Engineer: The target is a cAMP-binding protein from Myxococcota, possibly just one domain of it: MEDLERALRTHPFLLDLHPDHLRFLISCAENVRFRRDEYLVREGQPEDKLYLLRQGTVSLESSGPGGDATVLETLGPGDVVGIARIAPAAAHLDCRAREGVLAFAFDNACLIQKMQEDPRLGYAVTRRLLERTYERLARARLQRLDVYR

The starting design is a 92-residue minibinder: EDDEEKEFSELLKNLAQSDDPEESFEALFDHFKGKSSSSDDIDYYIDKAIEFFQDFMRKIDDDDDDDEEKVRRLYLLLRLLLQIAYLLLRNQ

Folding the sequences together gives this model.
Amino acid sequence: MEDLERALRTHPFLLDLHPDHLRFLISCAENVRFRRDEYLVREGQPEDKLYLLRQGTVSLESSGPGGDATVLETLGPGDVVGIARIAPAAAHLDCRAREGVLAFAFDNACLIQKMQEDPRLGYAVTRRLLERTYERLARARLQRLDVYR
Amino acid sequence: EDDEEKEFSELLKNLAQSDDPEESFEALFDHFKGKSSSSDDIDYYIDKAIEFFQDFMRKIDDDDDDDEEKVRRLYLLLRLLLQIAYLLLRNQ
């Protein structure tokens, strides 16, 4: 049986995180599963969890009037979902499992409390979130509107 | 000449030093949102924010002390930068 701490240490989001920080975070974490078409995040709802994807793919979807969904991005193993509460904003997209999904789920209230207790941990986690958010922003612009560099 | 660049740099400094980071974030966000969503300047301002963050990191390292207050402000600065980046992503 794979030990949760060992599994967490190998996820790209947590790569090179100091072992003491990882141990401090582990009490916020659990393994979770989603079946095809289950939602990890719903637009407009507070995000309770930060998900680190392990297996399977999810779609970030924009809902229009009448319930039509446009898939904006597909995320897979190694990707992160659910940052809105840490970036104090409402979720703006749905996140739907396209197949069976395994993830680590961190309780966001637990994470925020630990980051406030240890600002070096807070820095380490927030920097990683910012890098991924910037990568998504850059990718979205290349796909849509950014015709200059 | 580049009054916008000076204003943005001042907003970043205020964000790092402010007693009310949320207010400083709102000023910085309004600065960005005042630009067109198709503006080429958005990437420039994100790069400037990252550069400011890197300079702030070097400053804390140069002091070579474990000033808990400086680390806390760095963490808060990153949270506000994360909020800015996320809100820009929402506007795409």
């Amino acid at each position: 049986m794979e030990d949760l701490e060992r599994a967490l240490r190998t996820h790209p989001f947590l790569l090179d995180l100091h072992p003491d920080h990882l141990r401090f975070l582990i009490s916020c974490a659990e393994n979770v599963r989603f079946r095809r078409d289950e939602y990890l995040v719903r637009e407009g709802q507070p995000e309770d969890k930060l998900y680190l994807l392990r297996q399977g793919t999810v779609s970030l979807e924009s809902s229009g009037p009448g319930g039509d969904a446009t898939v904006l991005e597909t995320l897979g193993p190694g990707d992160v979902v659910g940052i809105a509460r840490i970036a104090p904003a409402a979720a703006h997209l749905d996140c739907r499992a396209r197949e069976g999904v395994l993830a680590f789920a961190f309780d966001n209230a637990c994470l925020i409390q630990k980051m406030q207790e240890d600002p070096r941990l807070g820095y380490a986690v927030t920097r990683r979130l910012l890098e991924r958010t910037y990568e998504r922003l850059a990718r979205a612009r290349l796909q849509r509107l950014d015709v200059y560099r | 000449e580049d009054d916008e660049e000076k204003e943005f740099s001042e907003l970043l400094k205020n964000l790092a030093q402010s007693d009310d980071p949320e207010e400083s974030f709102e000023a910085l966000f309004d600065h960005f949102k005042g630009k067109s969503s198709s503006s080429d300047d958005i990437d420039y301002y994100i790069d400037k924010a990252i550069e400011f963050f890197q300079d702030f990191m070097r400053k804390i390292d140069d002091d070579d002390d474990d000033d808990e207050e400086k680390v806390r402000r760095l963490y808060l600065l990153l949270r506000l930068l994360l909020q800015i980046a996320y809100l820009l992503l929402r506007n795409q």

Where do they meet?

Analyst: Binder helices 3 and 4 lie against the target's helical stretch from I112 to R144, with helix 4 also reaching the target loop around I83 and H92. All structures here, and all verdicts on binding, come from computation rather than measurement.

Engineer: What does L78I do? That leucine in binder helix 4 rests on target Y123, T126 and R127.

Analyst: Predicted affinity is about the same, so leucine stays. Isoleucine keeps those partners and adds target L130, suggesting that either hydrophobic shape fits.

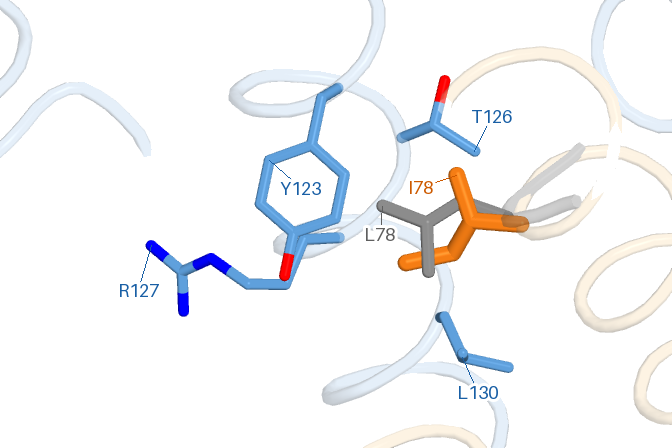
L78I near target Y123, T126, R127 and L130, with the old side chain gray, the new one orange and target residues blue. Each close-up shows one of several predicted models, with close polar atoms joined by dashes; the discussion ignores those that don't recur across predictions.

Engineer: And I50Y, where binder helix 3 touches target Y134?

Analyst: It is predicted to bind better and becomes the best design so far. Tyrosine reaches target L130 as well as Y134, so its ring probably covers more hydrophobic surface. Binder D47 also gains a salt bridge to target R141.

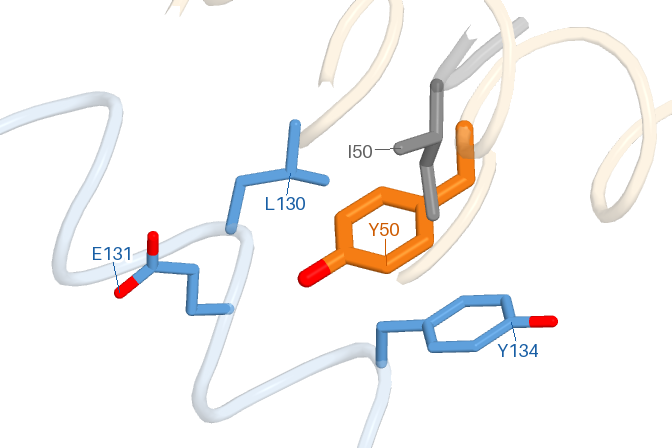
I50Y with target L130, E131 and Y134.

Engineer: Take D61W, D66E, L89F and R90T together. Binder D61 and D66 form salt bridges with target R127 and R120. Binder L89 lies on target R136 and L137, and binder R90 hydrogen-bonds to target H92.

Analyst: The mutant ranks worse and is dropped. Phenylalanine gains hydrophobic neighbours and tryptophan meets target Y123, but both salt bridges and the H92 bond disappear. Those polar losses may outweigh the packing, though no change is isolated.

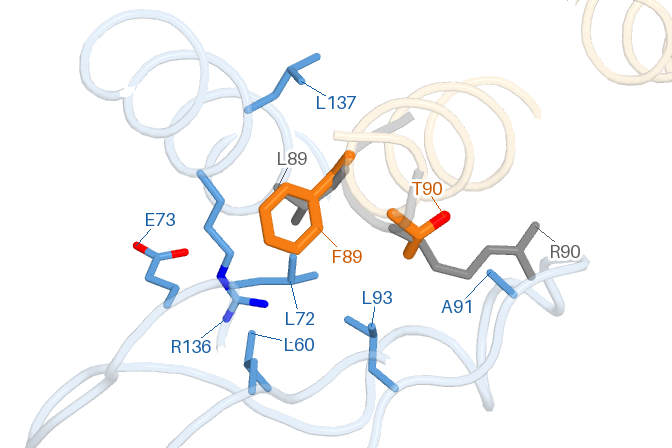
L89F and R90T with target L60, L72, L93, R136 and L137.

Engineer: What about E22R, Y50L, Y86F and R90Q? Binder E22, in helix 2, has no lasting contact. Y50 covers target L130 and Y134, Y86 touches target I83, and R90 bonds to target H92.

Analyst: This mutant is less likely to bind, by the model. Binder R22 stays unengaged, L50 misses target Y134, F86 moves to target A84, A90 and T133, and Q90 trades target H92 for the A91 backbone. The smaller side chain at 50 and the lost H92 bond are both plausible causes.

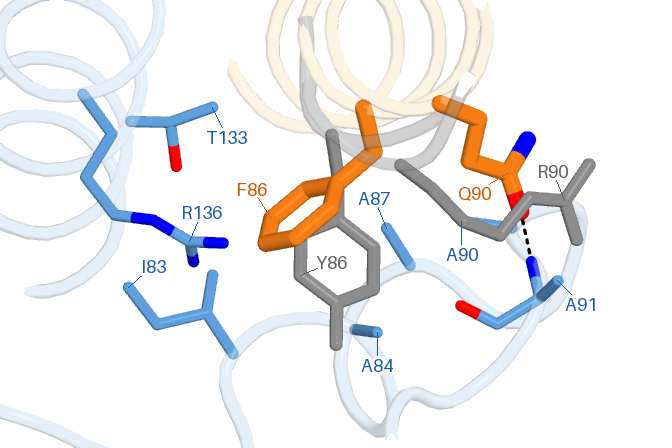
Y86F and R90Q with target I83, A84, A90, A91 and T133.

Engineer: Next come E22L, R79H, Q83R and L89M. Binder R79, in helix 4, hydrogen-bonds to the backbone of target I83 and A84. E22 is unengaged, Q83 grazes target I83, and L89 sits on target R136 and L137.

Analyst: It is predicted to bind far worse, with no reliable placement on the target. Histidine may be too short to make arginine's backbone bonds, but the other changes could contribute.

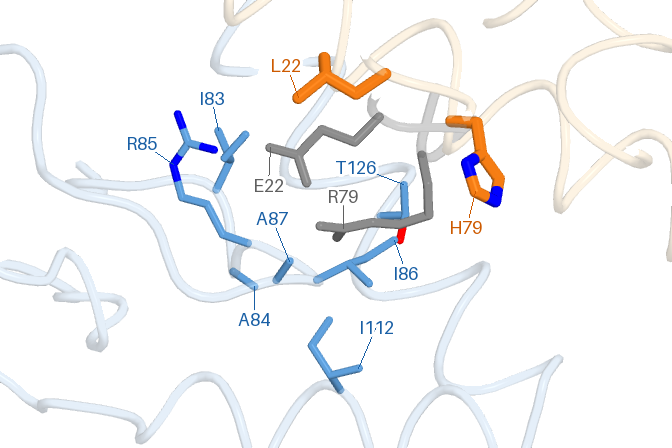
R79H and E22L laid onto the earlier pose, with target I83, A84, I86, I112 and T126.

Engineer: How does D47V fare? The helix 3 aspartate hydrogen-bonds to target Y134 and pairs with target R141.

Analyst: It comes out behind in the prediction. Valine makes no stable contact, and binder Y50 loses target Y134. A branched, nonpolar side chain may suit this polar spot, or the helix, poorly.

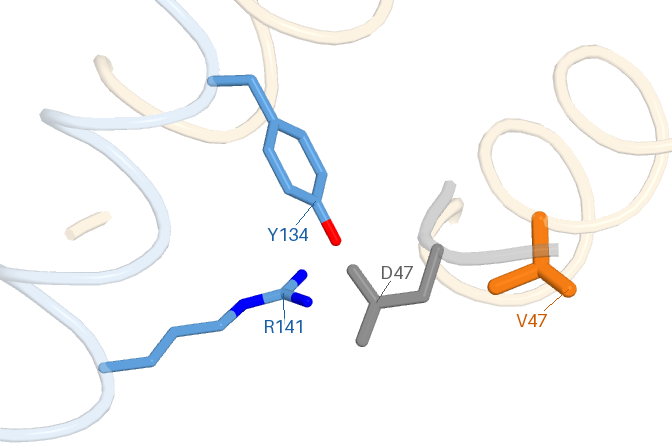
D47V with target Y134 and R141.

Engineer: And E22Y alone, replacing that unengaged glutamate?

Analyst: It ranks about level and is not kept. Tyrosine does not settle against the target either, which probably explains the lack of effect.

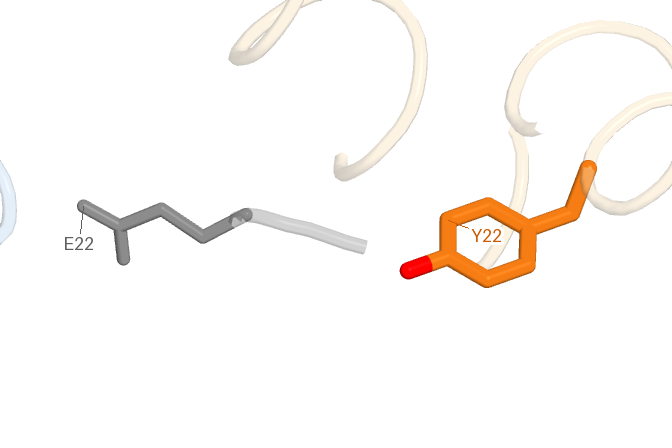
E22Y, with the old binder laid onto the new pose and no target residue close enough to draw.

Engineer: Suppose E22Y comes with I42L, F53V and I60V, all three in helix 3. Of these positions, only binder I60 currently holds a contact, with target Y123.

Analyst: Predicted affinity is higher, and all four enter the best design so far. Valine 60 still touches target Y123, and the others remain off the target. Binder D66 gains a backbone hydrogen bond with target R120, but it does so with E22Y alone too, so the contacts don't explain the gain.

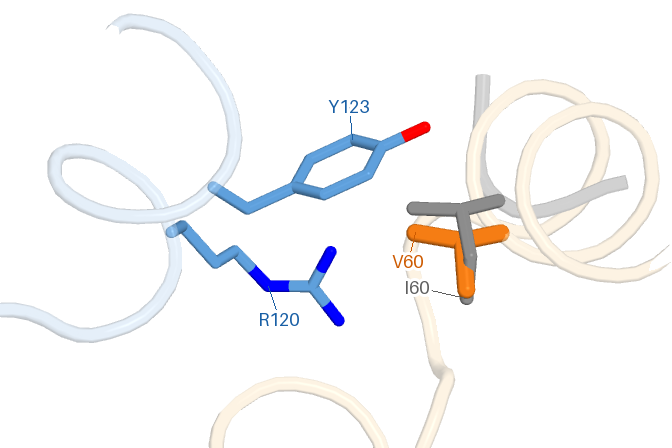
I60V with target R120 and Y123.

Engineer: On that background, what does D47Q do? The aspartate still engages target Y134 and R141.

Analyst: The mutant is more likely to bind, by the model, and is carried forward. Glutamine holds neither partner, so those bonds appear dispensable. Elsewhere, binder Y22 meets target Q116, F25 meets target I86, and R72 bonds to the target Q116 backbone. Unlike valine, glutamine is polar and favors helices, which may let the binder settle better.

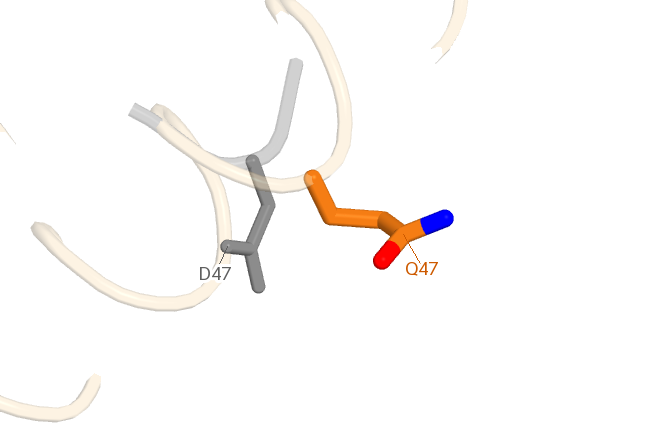
D47Q, with the old binder laid onto the new pose and no target residue near enough to show.

Engineer: Consider E68Q, R79V, L82I and L88I in helix 4. E68 touches target P119, R79 grips the target loop backbone, L82 nestles among target I83, T126, L129, L130 and T133, and L88 meets target L137.

Analyst: It ranks far worse, and no trustworthy pose emerges. Valine cannot make arginine's side-chain hydrogen bonds, and branching near the backbone may spoil the fit at 82. Their effects cannot be separated.

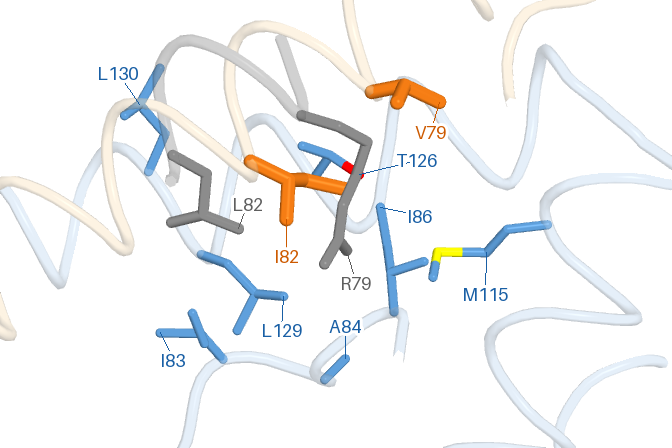
L82I and R79V laid onto the earlier pose, with target I83, A84, T126, L129 and L130.

Engineer: What about R90E, at the helix 4 arginine bonded to target H92?

Analyst: Predicted affinity is far lower. Glutamate still touches H92 and gains a salt bridge with target R85, but it loses the hydrogen bond and sits near negatively charged target E47. Repulsion probably adds to the cost of losing that bond.

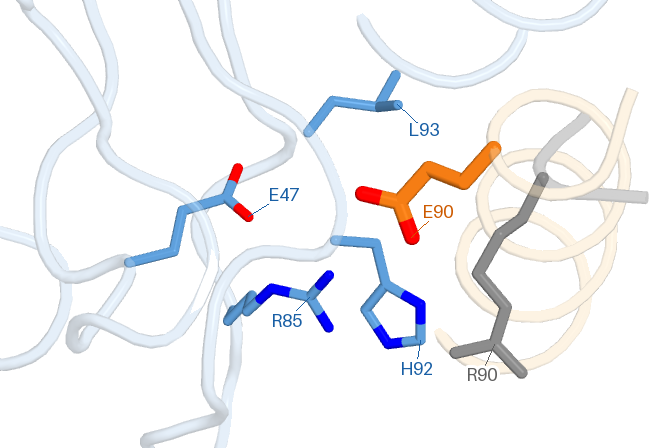
R90E with target E47, R85, H92 and L93.

Engineer: And Y75T? That helix 4 ring lies against target M115, G122 and Y123.

Analyst: It is predicted to bind worse. The pose shifts, threonine touches target Y123 and T126, and binder R79 loses its bond to target I83. The ring probably fills space over the tiny G122 that threonine cannot.

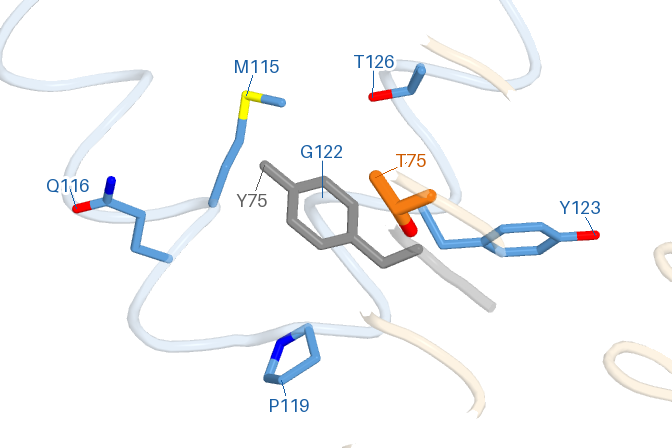
Y75T with target M115, G122, Y123 and T126.

Engineer: How about V71I, where helix 4 meets target P119 and R120?

Analyst: Predicted affinity is essentially unchanged, so valine stays. Isoleucine has the same partners, and its extra carbon seems to add little.

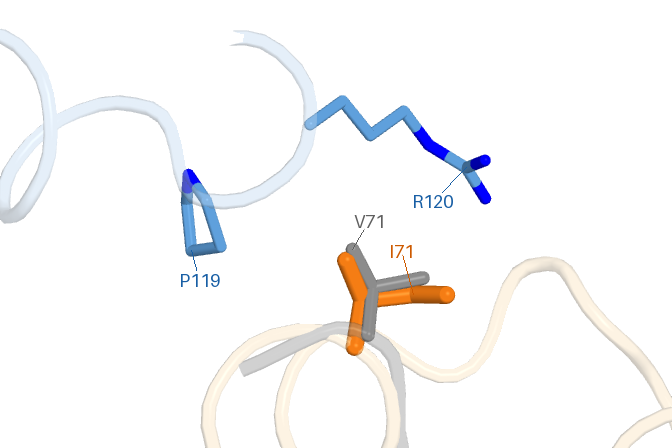
V71I with target P119 and R120.

Engineer: Now take L74I, L78K, R79K and L81V in helix 4. L74 touches target Y123, L78 spans target Y123, T126 and R127, R79 holds the target loop, and L81 touches target L130.

Analyst: The mutant comes out far behind in the prediction, without a dependable pose. Lysine at 78 would put positive charge on a packing face near target R127, and lysine at 79 offers fewer hydrogen-bond donors than arginine. Either could matter, as could the other changes.

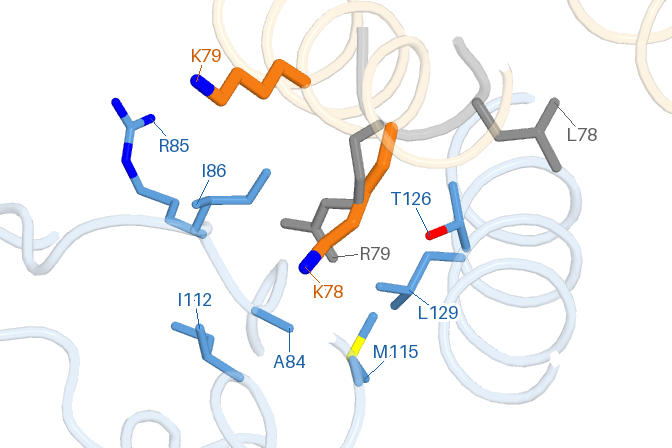
R79K and L78K with target A84, I86, M115, T126 and L129.

Engineer: What does L78T do alone, against the same target Y123, T126 and R127?

Analyst: It is far less likely to bind, by the model. The binder adopts a different pose, with threonine beside target A87, L129 and L130. Since isoleucine is tolerated, the position probably needs hydrophobic bulk.

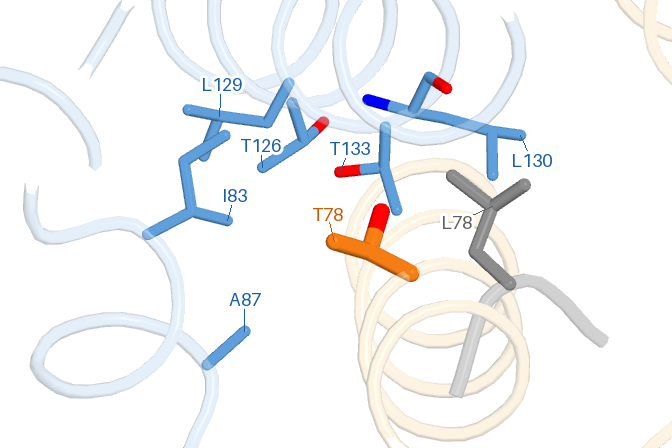
L78T, with the old binder laid onto the new pose, near target A87, L129 and L130.

Engineer: And D66S? That aspartate, in the binder loop before helix 4, pairs with target R120.

Analyst: It ranks far worse. Serine has no lasting contact and the binder docks differently. The salt bridge may anchor this end, consistent with its loss in the mutant carrying D66E.

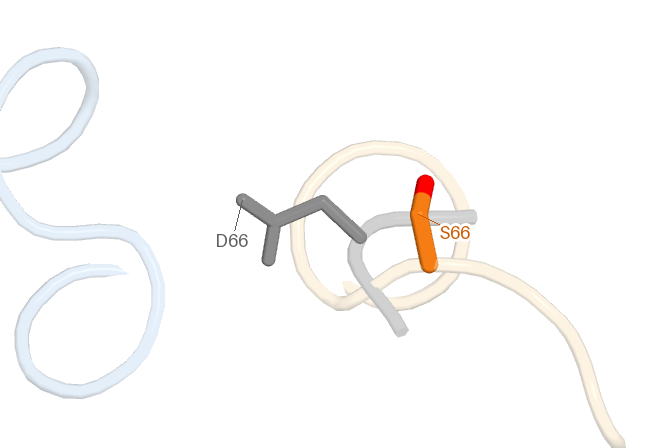
D66S, with the old binder laid onto the new pose and no target residue close enough to draw.

Engineer: Which design is best overall?

Analyst: The one with E22Y, I42L, D47Q, I50Y, F53V and I60V. It is predicted to bind far better than the start, with a confidently modelled interface: EDDEEKEFSELLKNLAQSDDPYESFEALFDHFKGKSSSSDDLDYYIQKAYEFVQDFMRKVDDDDDDDEEKVRRLYLLLRLLLQIAYLLLRNQ

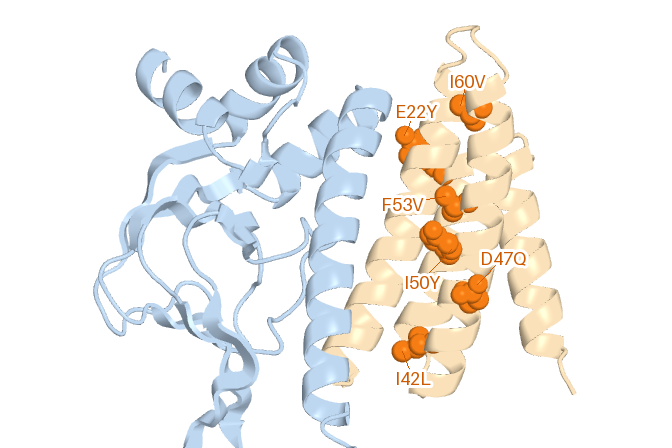
The final complex, target pale blue and binder pale orange, with side chains that differ from the start as orange spheres.

Engineer: So what does this target want from a binder?

Analyst: The predictions favor a hydrophobic face on binder helix 4, with a large ring at 75, leucine or isoleucine at 78, and valine or isoleucine at 71. Binder L74, L81, L82, L88 and L89 extend that face along the target from Y123 to L137, though none is tested alone.

Around it, they favor binder D66 against target R120, R90 against target H92, and probably R79 against the target loop backbone, although R79 changes only in combinations. In helix 3, they prefer glutamine at 47 and tyrosine at 50, even though neither keeps a steady target contact in the final model.

They disfavor small polar residues at binder positions 66, 75 and 78, valine at 47, and a negative charge at 90, near target E47.